Nanobody design against a plasmid stabilization system protein

The target was a plasmid stabilization system protein from the Patescibacteria group, possibly a single domain of it.

Target sequence: MQHFLSKQFEKSFSKLSRGVKSKAIGQLTIFVVDHMDVRLNNHSLAGKWSNYRSINITGNIRAIYIEVNENTARFVDIGSHPKLYG

Starting nanobody, numbered sequentially along the chain: DVQLVESGGGLVQPGGSLRLSCAASGDISRIIAMGWYRQAPGKQRELVATITTNGIAIYADSVKGRFTISRDNAKNTVYLQMNSLRPEDTAVYYCNALTRRGGDDYDEYWGQGTLVTVSS

Folding the sequences together gives this model.
């Protein structure tokens, strides 16, 4: 799975603690190898984020992406559940 | 354990360029990402750029478009090409390596830092 990181994703990533940054980097390396790996808990979203998907970073931190095509993902934001869905 | 050796810092005028290098040695098989943080006097250490072993690069907003991170996998070395340098880029630049210990556990390793001074 190829990927792009949006400007908003990078801004949100920069604000994460170093420990959460480390977990996010780890999950992204897994995503590139197999975006459906069970460790990612990859699932579709509804409502505001219809057509987007989520992967888990920590217990409450998620990264949100959309499939641009069958082999390409664009990550659009990362953050806690209240930040993303609130 | 992972050892990190940095080089390439120095004094440069505004608008100039520098290239930082960081070579990793030791238990390098578990490295998933390497990158650069910086710390200016009186400020918190902040991310500059990081690159994963499979090519994901992430930049701080303040350096995007001016700095480029790259990786030579054969040498286990990352480079930071810093162009269009500004006085606010003055800081100690620290190389960072991230290793996966197991599961969702990670360890960070740091270089000793290299000083970059941008001053007319």
């Amino acid at each position: 799975m190829q990927h792009f990181l949006s400007k908003q994703f990078e801004k949100s990533f920069s604000k994460l603690s170093r420990g959460v940054k480390s977990k996010a980097i780890g999950q992204l390396t897994i995503f590139v190898v197999d975006h459906m790996d069970v460790r990612l808990n990859n699932h579709s979203l509804a409502g505001k984020w219809s057509n987007y998907r989520s992967i888990n970073i920590t217990g409450n931190i998620r990264a949100i992406y959309i499939e641009v095509n069958e082999n390409t993902a664009r990550f659009v934001d990362i953050g806690s559940h209240p930040k993303l869905y609130g | 354990d992972v050892q990190l050796v940095e080089s390439g810092g120095g004094l440069v005028q505004p608008g100039g360029s520098l290239r930082l290098s960081c070579a990793a040695s030791g238990d390098i098989s578990r490295i998933i990402a390497m990158g650069w943080y910086r710390q200016a006097p009186g400020k918190q250490r902040e991310l500059v750029a990081t690159i994963t072993t499979n090519g994901i690069a992430i930049y701080a907003d303040s350096v995007k478009g001016r700095f480029t991170i790259s990786r030579d996998n054969a040498k286990n070395t990352v480079y930071l090409q810093m162009n269009s340098l500004r006085p606010e880029d003055t800081a100690v630049y620290y190389c960072n390596a991230l290793t996966r210990r197991g599961g969702d556990d990670y360890d960070e390793y740091w270089g000793q830092g290299t000083l970059v001074t941008v001053s007319s």

All structures and binding outcomes described here were computed, not measured.

1. The changes A57G and Y59L, both in CDR2, came out behind the starting design, the first reference, in the prediction. Position 57 only grazed target L5 and E10 with either residue. Y59 had made a backbone hydrogen bond to target E10, which L59 did not retain, and framework K64 stopped packing against the same glutamate. The looser hold on E10 may explain the decline.

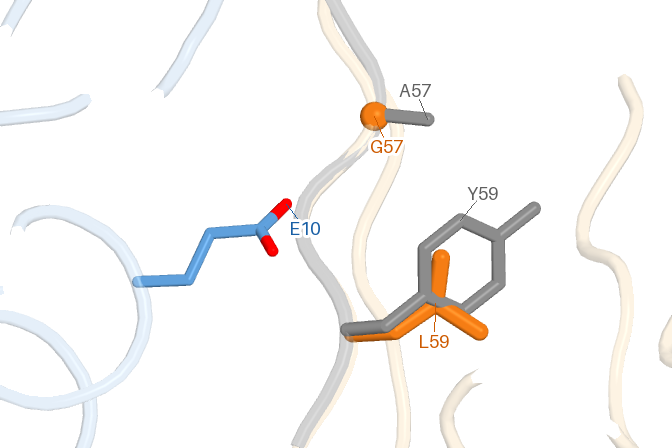
A57G and Y59L near target E10, with old side chains gray, new ones orange and target residues blue. Throughout, dashed lines are the polar contacts of just the one model drawn; the discussion ignores those that don't recur across predictions.

2. With T50E and I58A in CDR2, predicted affinity fell sharply, and the model found no reliable pose. I58 had rested on target L5 and F13, while T50 lay at the edge of target I25. Alanine would cover less of this nonpolar surface, and glutamate would bring a charge beside it. Either could have been costly.

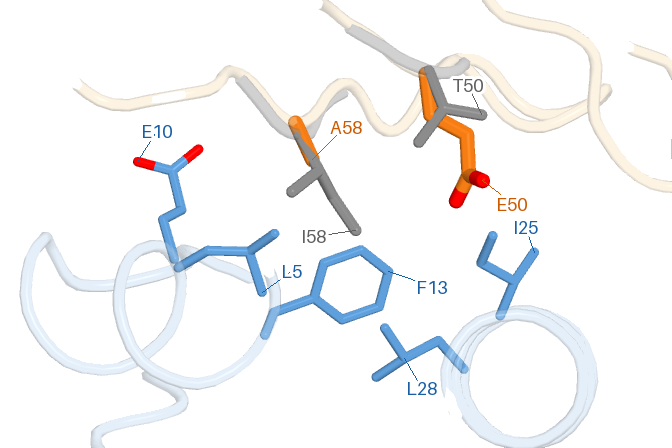
T50E and I58A laid onto the reference pose, with target L5, E10, F13, I25 and L28.

3. A design combining N54L in CDR2 with R101V in CDR3 scored below the reference. Leucine preserved the packing of N54 against target T29 and V32, but its hydrocarbon side chain could not replace the hydrogen bond to the T29 backbone. Position 101 had no persistent target contact before or after, making the lost bond the more evident explanation.

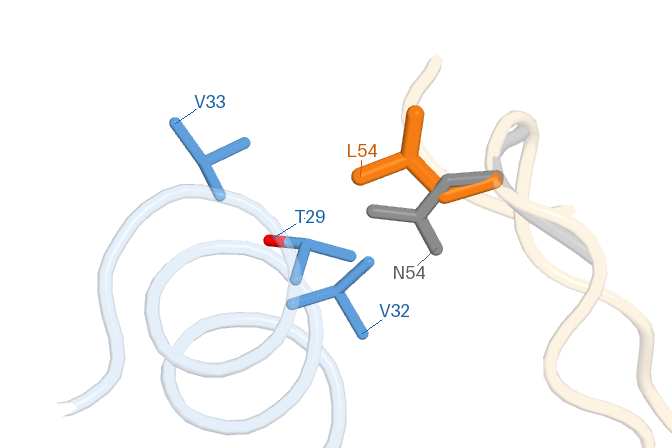
N54L beside target T29, V32 and V33.

4. Paired with G103P in CDR3, N54L was again predicted to bind more weakly. The bond to target T29 disappeared as before. Position 103 made no lasting contact, but neighboring D104 lost its backbone hydrogen bond to target K23, perhaps because proline restricted the loop. The two N54L designs together suggested that this pose favored a polar group at 54.

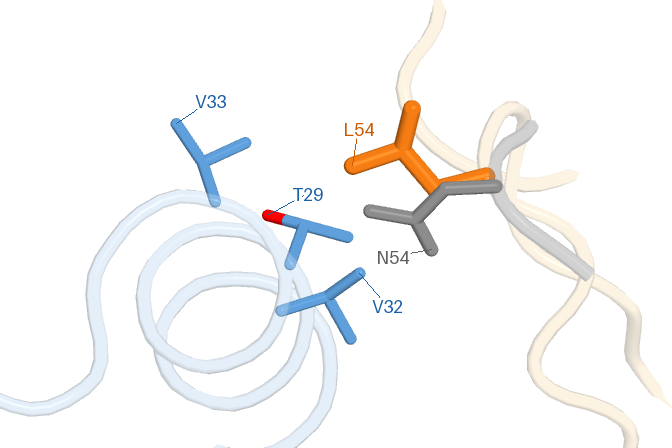
N54L with target T29, V32 and V33 nearby.

5. A57R in CDR2 and E108P in CDR3 made the nanobody far less likely to bind, by the model, and left its placement uncertain. E108 had formed a salt bridge with target R18, which proline could not supply. Arginine also added a long, charged side chain where A57 had only brushed target L5 and E10.

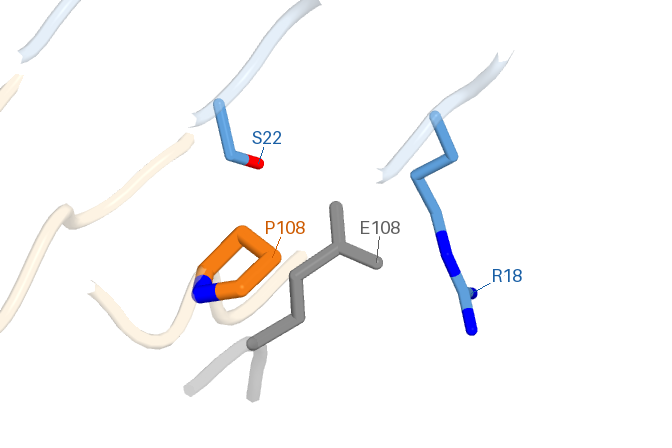
E108P near target R18 and S22.

6. The CDR2 pair I58S and Y59V scored far below the reference, with no dependable pose. Serine put a small polar group where isoleucine had packed against target L5 and F13, plausibly weakening a hydrophobic contact. Valine replaced the tyrosine whose backbone had bonded to target E10, and its share of the loss could not be separated.

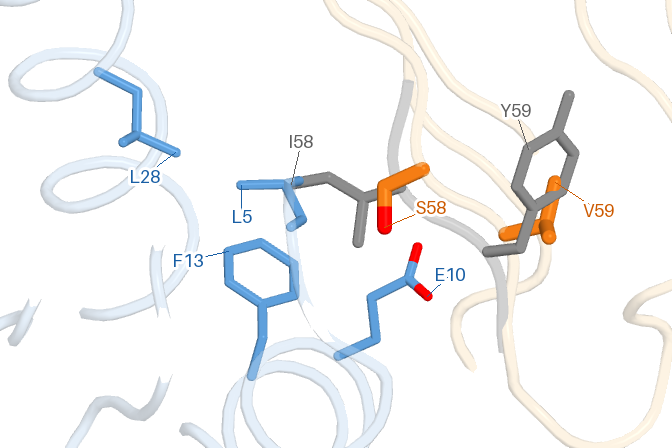
I58S and Y59V laid onto the reference pose, with target L5, E10, F13 and L28.

7. Predicted affinity dropped steeply with I56W in CDR2 and L98S in CDR3, and no convincing complex emerged. I56 had fitted against target H3, L28 and V32, and L98 against target S22 and I25. Tryptophan may have been too bulky for the first site, and serine too small and polar for the second.

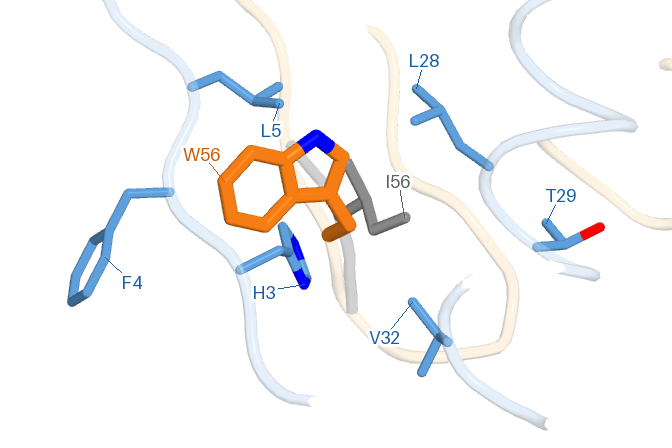
I56W laid onto the reference pose, among target H3, F4, L5, L28, T29 and V32.

8. Y106F and E108I, both in CDR3, came out far behind in the prediction and yielded no settled pose. Y106 had lain against target S22, K23 and G26, and phenylalanine kept its ring but lacked its hydroxyl. Isoleucine removed the charge that paired with target R18. As in design 5, that salt bridge was a plausible cause, though neither design isolated it.

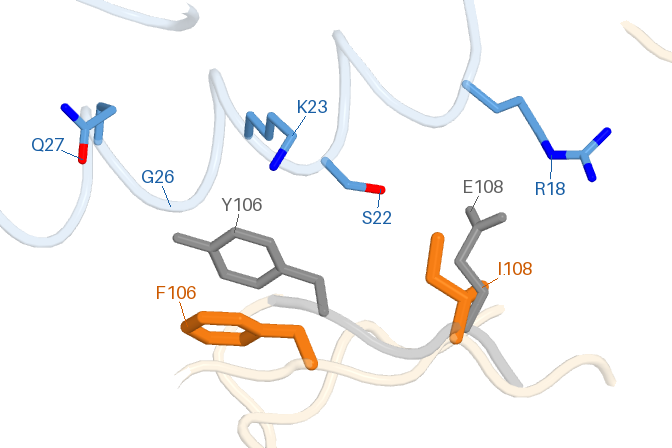
Y106F and E108I laid onto the reference pose, with target R18, S22, K23, G26 and Q27.

9. The design carrying I58M in CDR2 and D104E in CDR3 was predicted to bind much more weakly and could not be placed reliably. Both changes conserved chemical character. Methionine, however, lacked the branched shape that had met target L5 and F13, and glutamate lengthened the side chain that had formed a salt bridge with target K23. Geometry may therefore have mattered at one or both sites.

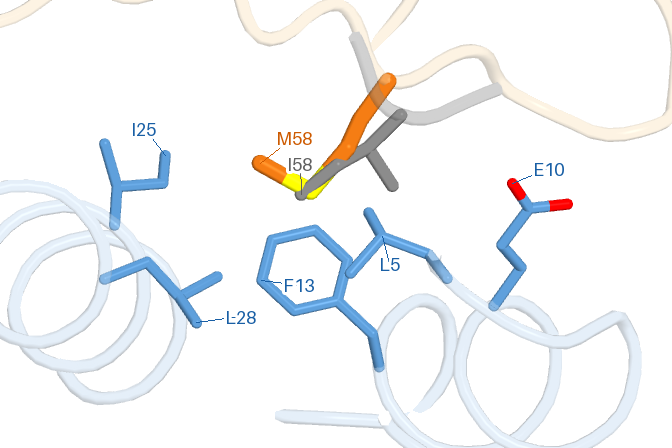
I58M among target L5, E10, F13, I25 and L28.

10. With T52A and Y59L in CDR2, predicted affinity rose greatly, and this design became the reference. The nanobody shifted on the target. In place of the bond from Y59 to target E10, L59 packed against target Q2 and F4 and formed backbone-to-backbone hydrogen bonds with H3 and L5, as paired beta strands do. A52 only skimmed target T29 and V32, whereas threonine had packed on T29. Framework L47 moved from target F13 and K21 to L5, and framework Y37 left target R18. Binder I32 gained packing on target T29, and binder Q44 a hydrogen bond to target S14. Since Y59L had also appeared in design 1, it did not guarantee a gain. The smaller residue at 52 may have allowed the shift that brought the strands together.

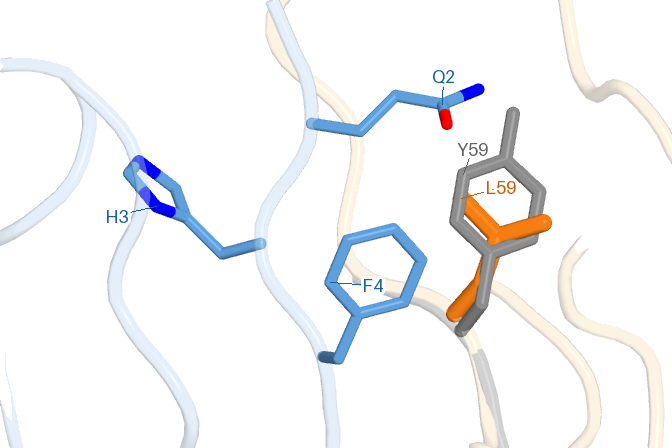
Y59L beside target Q2, H3 and F4, with the earlier binder laid onto this design's pose.

11. A33L in CDR1 and R100N in CDR3 scored far below the new reference, leaving the pose unresolved. R100 had been close to target R39, so removing its positive charge might have been expected to relieve repulsion. Any such benefit was hidden, possibly because leucine crowded target I25 and T29, which the small A33 had only just reached.

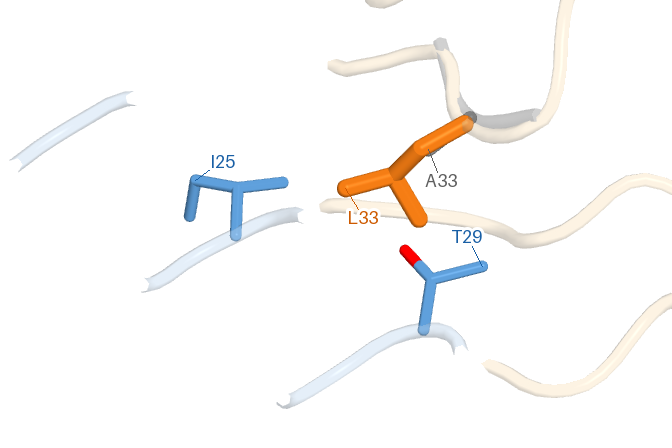
A33L laid onto the reference pose, near target I25 and T29.

12. The CDR2 changes T50V and A57G were predicted to bind more tightly, and both were carried into the next reference. Valine, similar to threonine in shape but with a methyl replacing the hydroxyl, turned a marginal contact with target I25 into nonpolar packing. G57 kept the backbone hydrogen bond that A57 had made with target H3 in the shifted pose. Binder L47 regained target F13, and binder A52 took over from I32 in packing on target T29. The better match to I25 was a likely contributor, although glycine may also have helped.

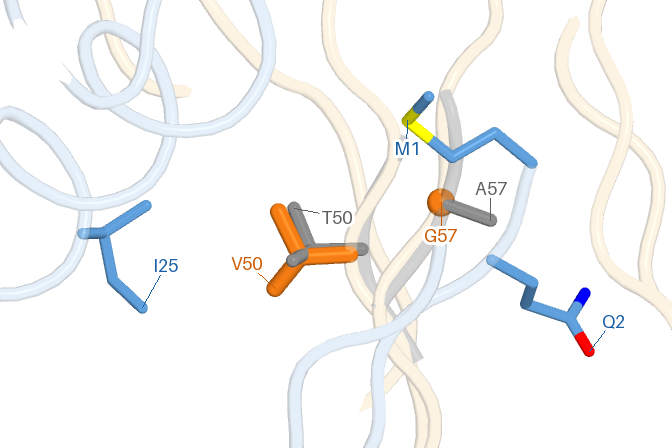
T50V and A57G with target M1, Q2 and I25.

13. I58Y in CDR2 and L98R in CDR3 left the nanobody much less likely to bind, by the model, with no trustworthy pose. I58 by now nestled among target H3, F4, L5, L28 and V32, where a tyrosine ring may not have fitted. Arginine introduced a charge where L98 had packed on target S22 and I25, on a helix already rich in basic residues.

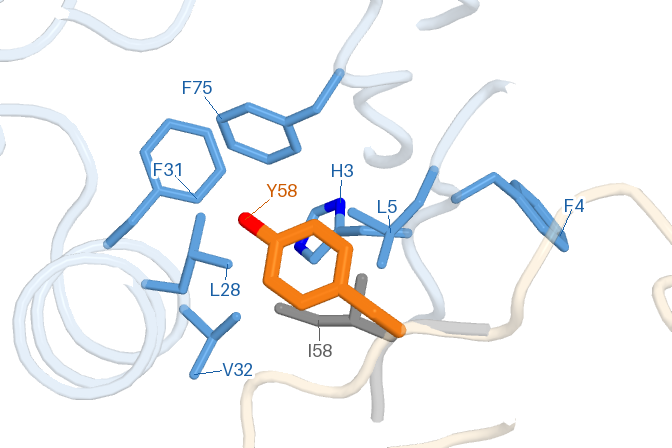
I58Y laid onto the reference pose, among target H3, F4, L5, L28, F31, V32 and F75.

14. Introducing V50W and G57H into CDR2 lowered predicted affinity greatly, and the model did not settle on a complex. Tryptophan was much larger than the valine resting on target I25, and histidine added a ring where the backbone paired with target H3. Extra bulk at either site could have held the surfaces apart.

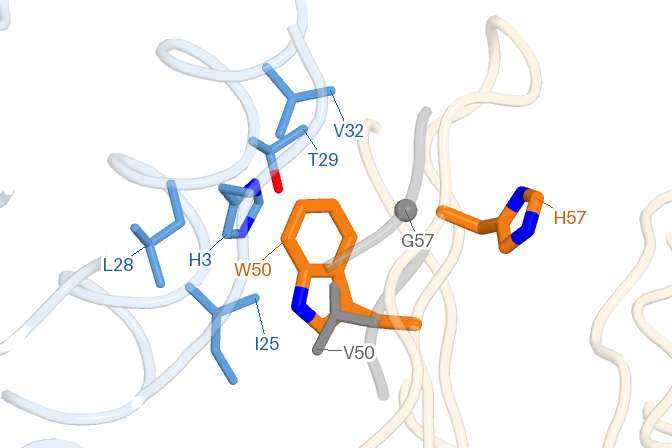
V50W and G57H with target H3, I25, L28, T29 and V32.

15. The reversion A52T, together with I56Y in CDR2, came out far behind in the prediction. Threonine packed on target T29 just as alanine had. Y56 kept target V32 but exchanged M1 for V33, and binder I58 lost its contact with target F4. Either enlarged side chain may have eased CDR2 away from the target's first strand.

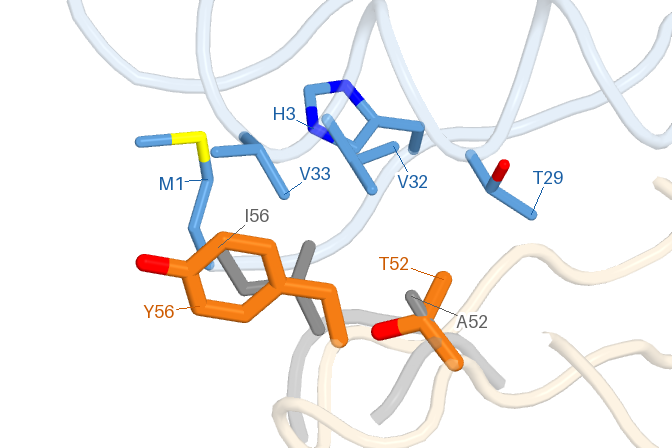
A52T and I56Y with target M1, H3, T29, V32 and V33.

16. I56V and I58T scored far below the reference and gave no reliable placement. Both shortened CDR2 side chains: I56 had reached target M1 and V32, and I58 had filled the site between the target's first strand and its L28 and V32. Threonine also brought a hydroxyl into largely nonpolar surroundings, so poorer packing was a reasonable inference.

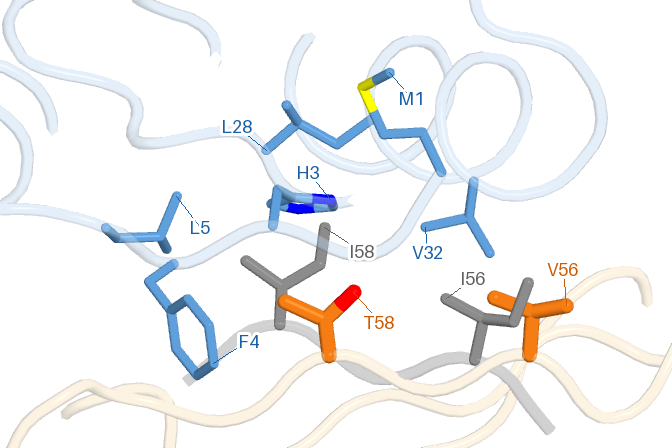
I56V and I58T among target M1, H3, F4, L5, L28 and V32.

17. The CDR3 changes D104G and D105Y were predicted to weaken binding greatly, and the pose became uncertain. D104 had made a backbone hydrogen bond to target K23, which D105 touched only lightly. Glycine could in principle keep that bond, but it may have loosened the loop, and the pair removed two negative charges near a lysine.

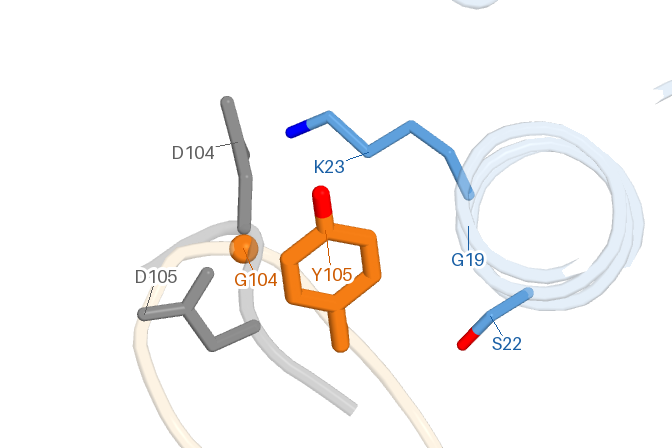
D104G and D105Y near target G19, S22 and K23.

18. For I56V with G57E in CDR2, predicted affinity fell a long way, again without a credible pose. Valine offered less reach toward target M1 and V32. Glutamate replaced a flexible glycine with a charged side chain at the backbone link to target H3. I56V recurred from design 16, but each time with a partner that could have caused the loss.

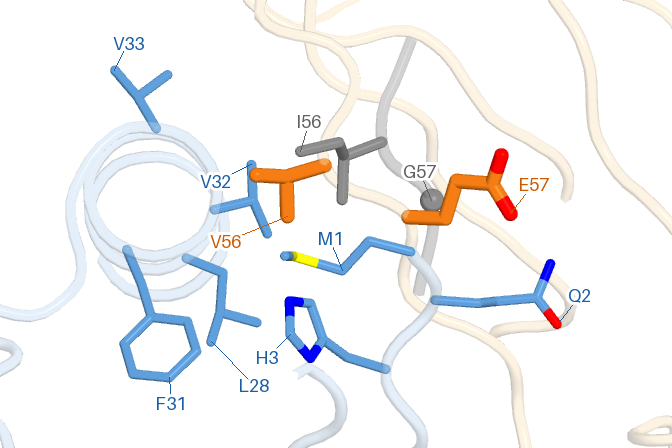
I56V and G57E laid onto the reference pose, with target M1, Q2, H3, L28, F31, V32 and V33.

19. I56L in CDR2 and L98M in CDR3 scored far below the reference. L56 kept target V32 but lost M1, while M98 packed on target S22 and I25 as leucine had. Framework L47 lost target F13, and framework D61 gained packing on target R74. These modest differences did not fully explain so large a decline.

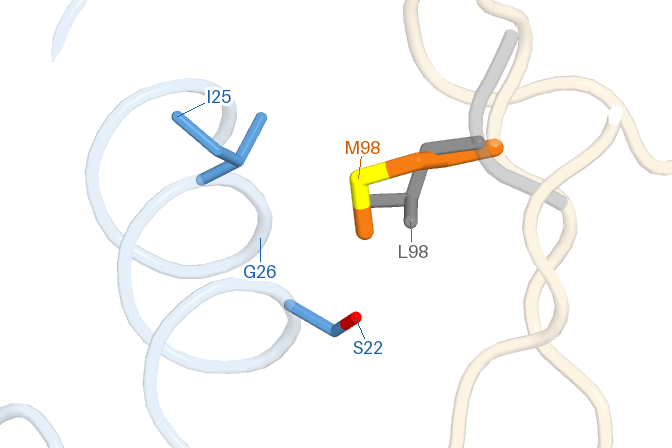
L98M beside target S22, I25 and G26.

Design 12 was the best overall, carrying T50V, T52A, A57G and Y59L, and was predicted to bind much more tightly than the starting nanobody, with a confidently modelled interface.

Final sequence: DVQLVESGGGLVQPGGSLRLSCAASGDISRIIAMGWYRQAPGKQRELVAVIATNGIGILADSVKGRFTISRDNAKNTVYLQMNSLRPEDTAVYYCNALTRRGGDDYDEYWGQGTLVTVSS

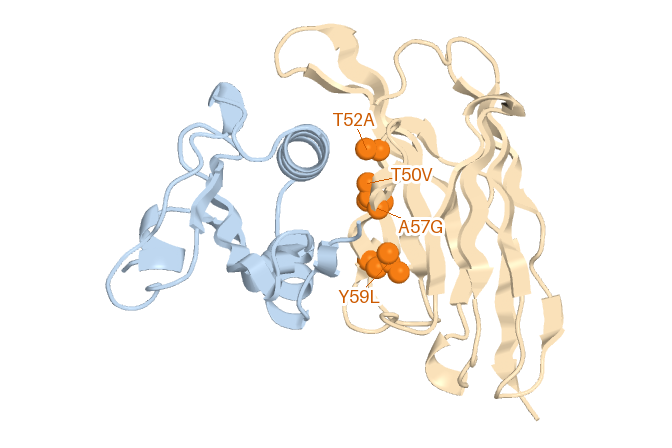
The final complex, with the target pale blue, the binder pale orange and side chains that differ from the start as orange spheres.

The predictions favored a binder that paired with the target's first strand. Binder G57, L59 and D61 made backbone hydrogen bonds to target H3 and L5, with L59 also packing on target Q2 and F4, and D61 forming a salt bridge with target R74. Beside this pairing, the model preferred closely fitted aliphatic side chains: I58 between strand and helix, I56 on target M1 and V32, L47 on target L5 and F13, V50 and L98 on target I25, and a small A52 on target T29. Farther along the helix, it favored Y106 against target S22, K23 and G26, with an acidic CDR3 in which D104 bonded to target K23 and E108 paired with target R18.

The predictions argued against bulky residues at binder positions 33, 50 and 57, against charge at the nonpolar contacts, and against removing the acids from CDR3. Every design that replaced I56, I58 or L98, even conservatively, fell far behind. Because changes always came in pairs, these preferences were better supported as a pattern than as rules for single residues.